# Comparing minibinder variants against an HTH arsR-type domain-containing protein

The target was an HTH arsR-type domain-containing protein.

Target sequence: MKTKPIFGVFFREKPAMMLVNLKNAKGEVYASNLAKQIDCTYSHVVKILQQMEKAGLINFDKQGRLKLLTLTKKGSEVAENIEKVKNLL

Starting binder sequence: SEYDERLRAFFLKQKADLIQTLKEQGYTKEAEVVSRILDKFGELVERKENKEENYNAFFIIVEQFFDGGLSVSELINALEKLVEKVKNQ

All structures and binding outcomes described here were predicted by computation, not measured.

## F66S + G69D

The first variant replaced the binder's aromatic F66, in helix 3, with serine and its loop residue G69 with aspartate. The starting design had no reliable placement on the target, so neither residue had assignable contacts. The pair was predicted to be damaging. Its placement was also uncertain, and the starting design remained the current lead.

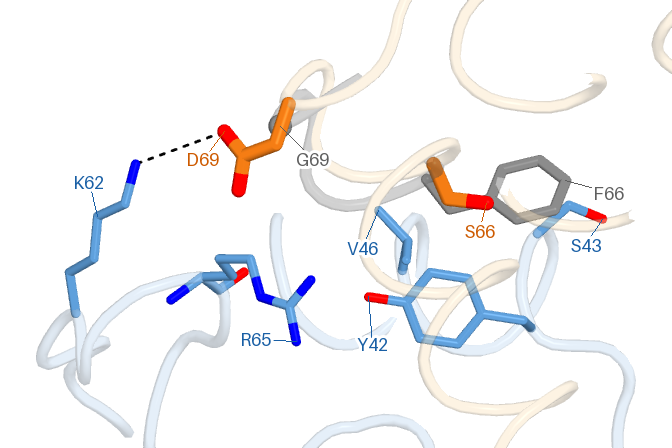
F66S + G69D near target Y42, S43, V46, K62 and R65, with old side chains in gray, new ones in orange and target residues in blue. These views use one predicted model apiece and draw its polar contacts as dashes; the text counts only contacts that most of the models share.

## T21I

Binder T21, in helix 1 and without known partners, became the more hydrophobic isoleucine. This substitution was predicted to be damaging, and no dependable model of the complex emerged to explain why.

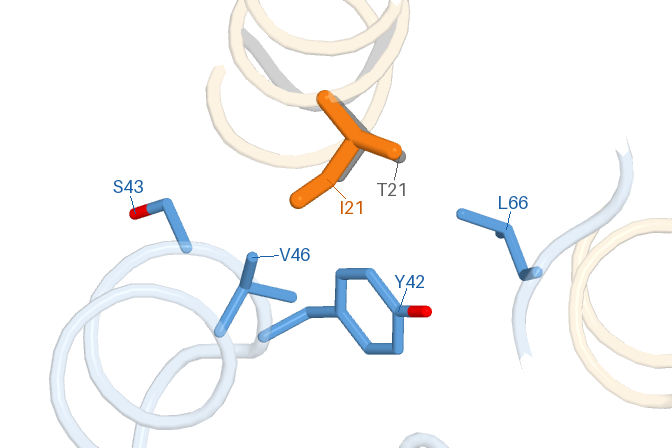
T21I with target Y42, S43, V46 and L66, the old binder overlaid on the new pose.

## K13N + D17V

Two charged residues in binder helix 1, both with unresolved contacts, became neutral asparagine and valine. Together they were predicted to be damaging. Docking stayed uncertain, and the effect could not be assigned to either one.

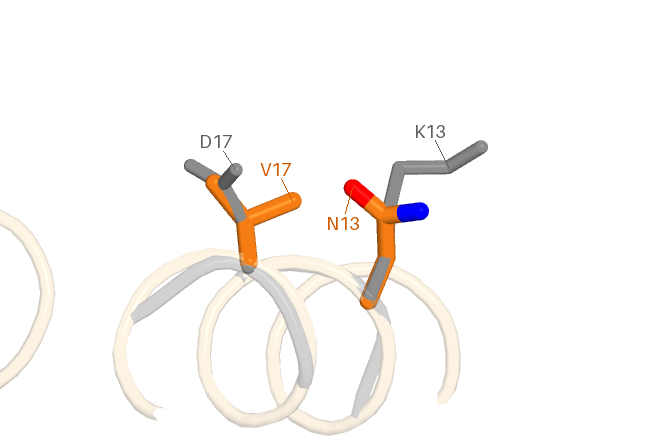
K13N + D17V, with the old binder overlaid on the new pose and no target residue close enough to draw.

## F10E + K13N

Here K13N was paired with a glutamate in place of F10, another binder helix 1 residue with no established contacts. The prediction was a damaging one. Losing an aromatic surface may have mattered, but there was no trustworthy pose to check this against.

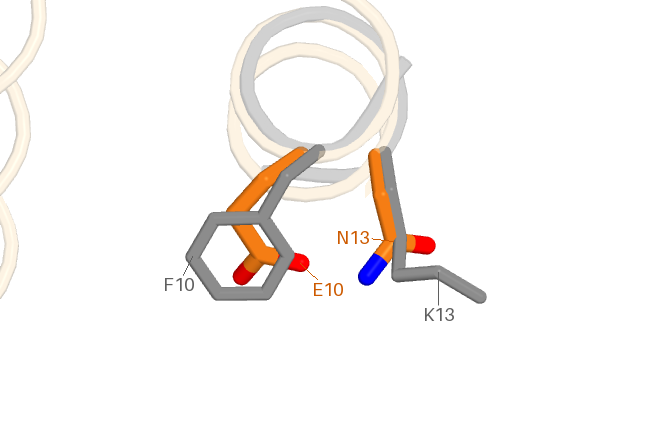
F10E + K13N, with the old binder overlaid on the new pose and no target residue within drawing range.

## D17L

Binder D17, its partners undetermined, was changed alone to leucine. The swap was predicted to be damaging. Although the complex remained unresolved, the result suggested that a hydrophobic side chain suited this position less well than aspartate.

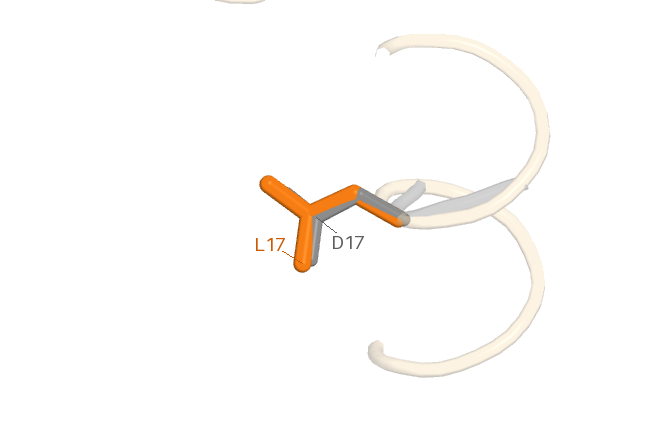
D17L, with the old binder overlaid on the new pose and no target residue near enough to show.

## Q14V

Valine replaced Q14 in binder helix 1, where contacts were likewise unknown. This was predicted to be damaging and gave no settled pose. Valine lacks glutamine's hydrogen-bonding amide and is less favorable in helices, and either property could have contributed.

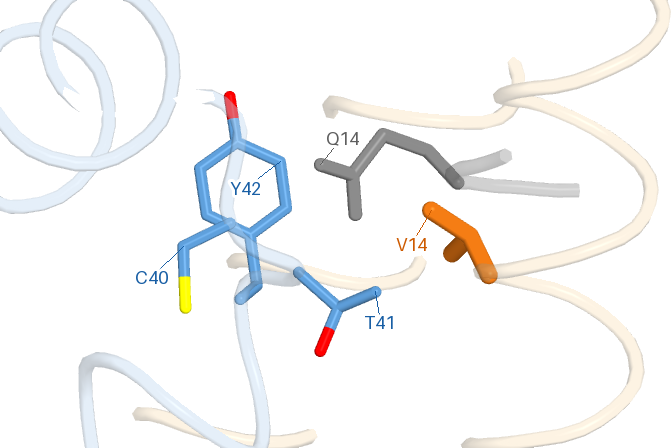
Q14V beside target C40, T41 and Y42.

## N56L + E63R

In binder helix 3, N56 became leucine and E63 reversed its charge to arginine; neither had defined partners. The combination was predicted to be damaging. With the binder's placement still ambiguous, no structural cause could be identified.

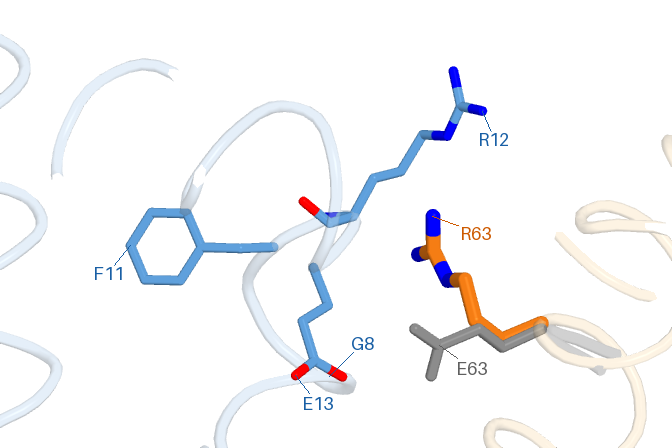
E63R with target G8, F11, R12 and E13, the old binder overlaid on the new pose.

## E63R

The same charge reversal was made alone in the starting binder, where E63's contacts were unknown. It too was predicted to be damaging, again without a reliable pose. Arginine here was therefore unfavorable even without N56L.

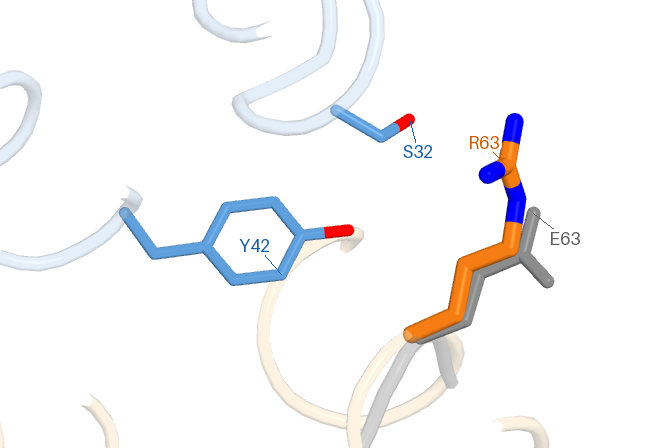
E63R with target S32 and Y42, the old binder overlaid on the new pose.

## D17T + F66Y

This variant put threonine at binder position 17 and added a hydroxyl to the ring of F66. Neither original residue had assignable contacts. Modelling rated the pair as damaging, leaving both the docking and the cause unclear.

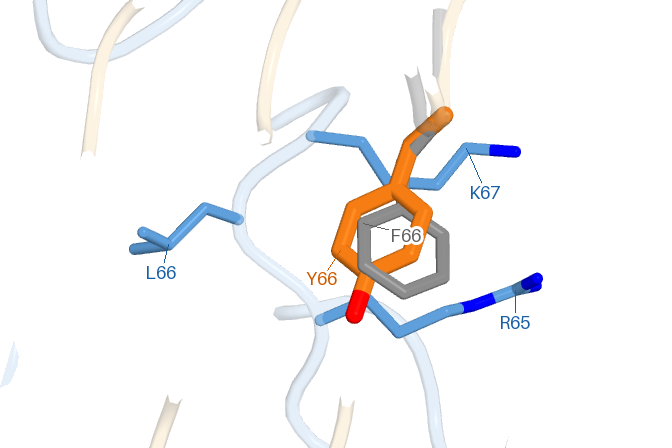
F66Y with target R65, L66 and K67, the old binder overlaid on the new pose.

## K13R

Binder K13, still without defined partners, became arginine. The substitution was predicted to be tolerated, with essentially no change, perhaps because it preserved a long, positive side chain. The pose stayed uncertain, and the starting design remained the current lead.

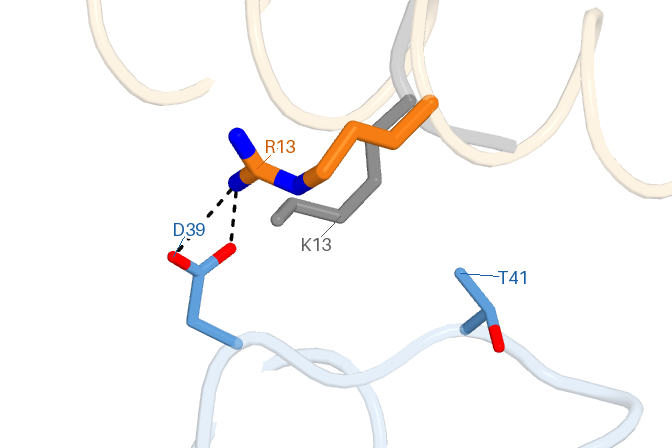
K13R beside target D39 and T41.

## D67F

Binder D67, a helix 3 residue with unresolved contacts, became phenylalanine. This was predicted to be advantageous, and the variant became the current lead.

The binder now adopted a well-defined pose, with F67 resting against target A31, V45 and V46. Burying a carboxylate among these nonpolar side chains would be costly, whereas an aromatic ring can shield them from water. That difference probably helped anchor the binder.

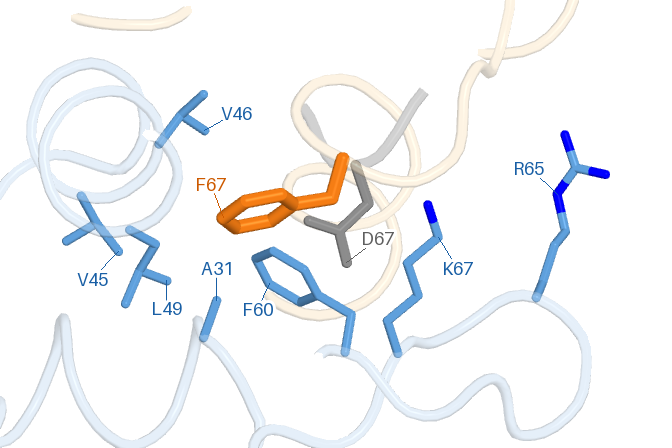
D67F among target A31, V45, V46, L49, F60, R65 and K67.

## L7Q + G69E

Glutamine replaced binder L7 in helix 1, and glutamate replaced G69 in the loop. L7 had made no consistent target contact, while G69 had only grazed target R65. The pair was predicted to be advantageous, and both substitutions joined D67F in the current lead.

Binder E69 formed salt bridges with target K62 and K67, whereas Q7 merely brushed target K36. Elsewhere, binder F10 and F59 gained packing against target Y42, as did binder K13 against target D39. Binder E63 lost a hydrogen bond to target S32, and F67 lost contact with target V45. Charge pairing seemed the likeliest source of the gain, but neither substitution was tested alone.

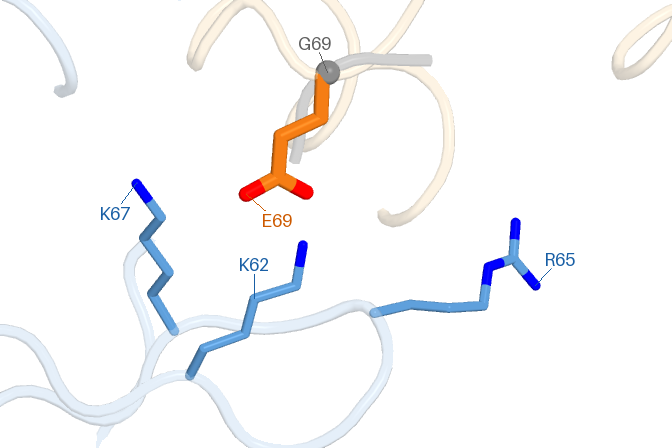
G69E beside target K62, R65 and K67.

## D17S

Binder D17 was shortened to serine. In the current lead, it lay against target T41 and hydrogen-bonded to both the backbone and side chain of target S43. The substitution was predicted to be damaging.

Serine kept the packing and the side-chain hydrogen bond but lost the bond to the backbone. Aspartate's longer reach and branched carboxylate probably let it satisfy both partners at once, which would also fit the earlier result with leucine.

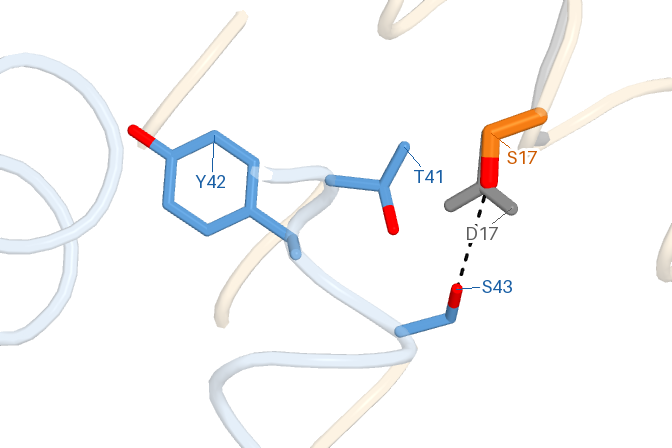
D17S beside target T41, Y42 and S43.

## D17V + E69T

Valine replaced binder D17, which had engaged target T41 and S43, and threonine replaced E69, which had paired with target K62 and K67. This variant was predicted to be severely damaging.

The binder could no longer be placed reliably. Valine's side chain cannot hydrogen-bond and threonine cannot form salt bridges, so two polar anchors were probably lost together, though their separate costs were unknown.

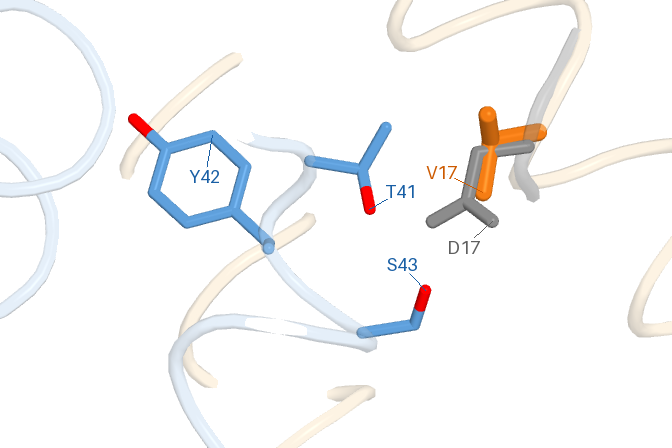
D17V with target T41, Y42 and S43.

## V62R + F66H

In binder helix 3, V62 became arginine and F66 became histidine. Both had leaned on target Y42, with F66 also covering target S43 and V46. The combination was predicted to be damaging and was not kept.

The new residues touched the same partners. However, binder F10 lost its packing with target Y42, and binder K13 traded packing against target D39 for a hydrogen bond to its backbone. More polar side chains may have suited this largely hydrophobic patch less well, but neither could be singled out.

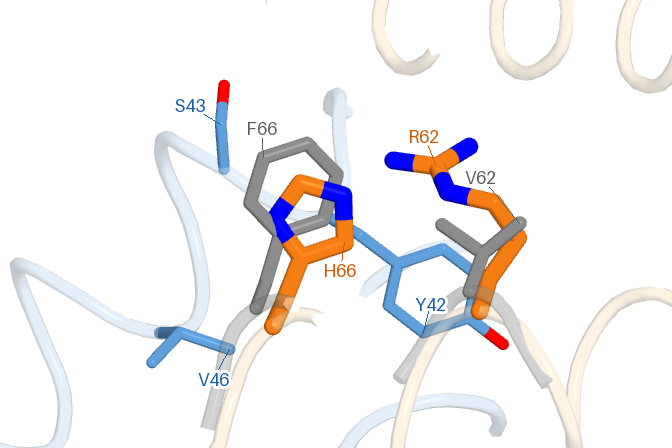
V62R + F66H beside target Y42, S43 and V46.

## A57E

Binder A57, in helix 3 with no persistent target contact, became glutamate. Predicted to be advantageous, this substitution was carried into the current lead.

E57 formed a salt bridge with target R65, while binder Q64 lost its hydrogen bond to that arginine. The longer, acidic side chain reached a charge that alanine could not, which apparently outweighed the lost bond.

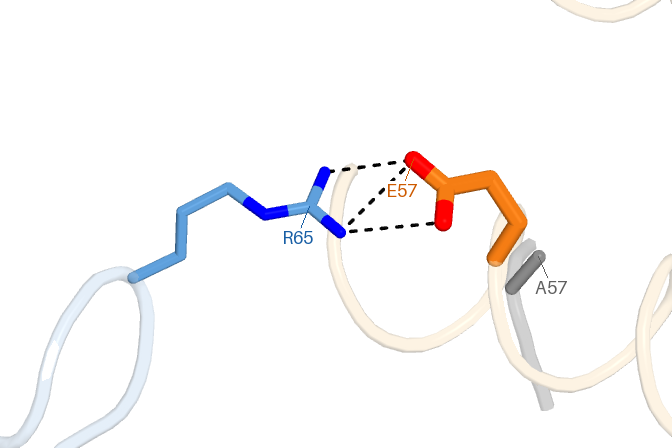
A57E beside target R65.

## L44I + I60R

Binder L44, in helix 2, became isoleucine, and I60, in helix 3, became arginine. L44 had no stable target contact, whereas I60 nestled against target R65 and L66. The pair was predicted to be damaging, leaving the current lead unchanged.

I44 gained no lasting contact. R60 still touched target L66 but no longer R65, and binder E63 gained a hydrogen bond to the backbone of target S32. Repulsion between the arginines was a plausible cause, although an effect of L44I on the binder's fold could not be excluded.

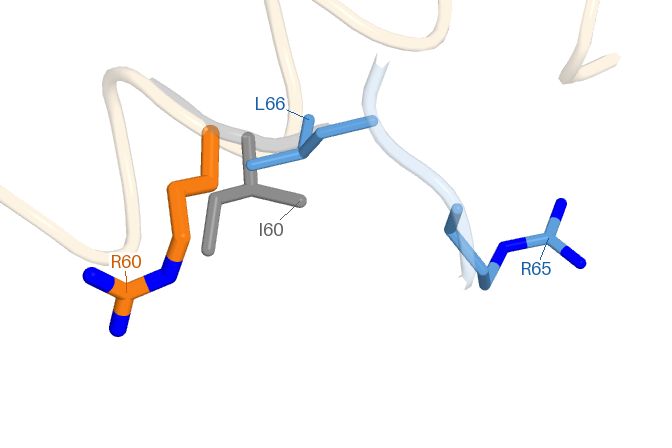
I60R beside target R65 and L66.

## The final design: L7Q + A57E + D67F + G69E

The best design overall was the variant that added A57E to D67F and L7Q + G69E. Together, these substitutions were predicted to be strongly advantageous over the start, and the interface was modelled with confidence.

Final binder sequence: SEYDERQRAFFLKQKADLIQTLKEQGYTKEAEVVSRILDKFGELVERKENKEENYNEFFIIVEQFFFGELSVSELINALEKLVEKVKNQ

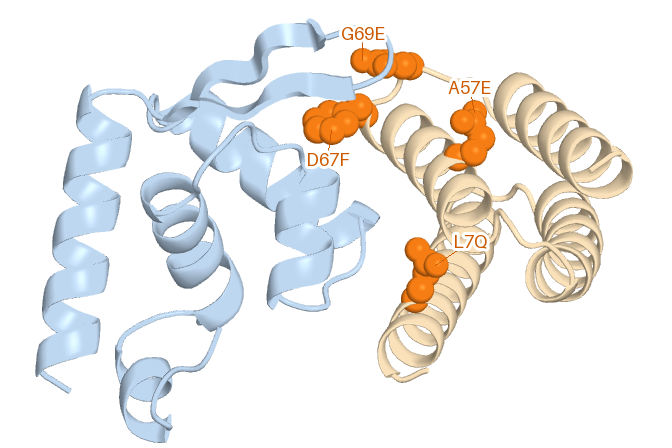
The whole final complex, with the target in pale blue, the binder in pale orange and side chains that differ from the start as orange spheres.

## What this target wants from a binder

The predictions favored a hydrophobic center built mainly on binder helix 3. Phenylalanine at position 67 lay against target A31, V46, F60 and K67. Binder F10, F59, V62 and F66 gathered around target Y42, and the nonpolar I60 met target R65 and L66.

Around that center, they favored well-matched polar groups. In binder helix 1, glutamine at 14 hydrogen-bonded to the backbone of target C40 and Y42, and aspartate at 17 held both the backbone and side chain of target S43. Glutamates complemented the target's basic residues, with binder E57 meeting R65 and binder E69 meeting K62 and K67. Binder position 13 accepted lysine or arginine in the starting design.

The predictions argued against shortening binder D17 or making it hydrophobic, replacing Q14 with valine, and reversing the charge of E63. Less directly, because the evidence came from paired substitutions, they also discouraged arginine at binder position 60, loss of the acid at 69, and more polar replacements for the hydrophobic residues around target Y42.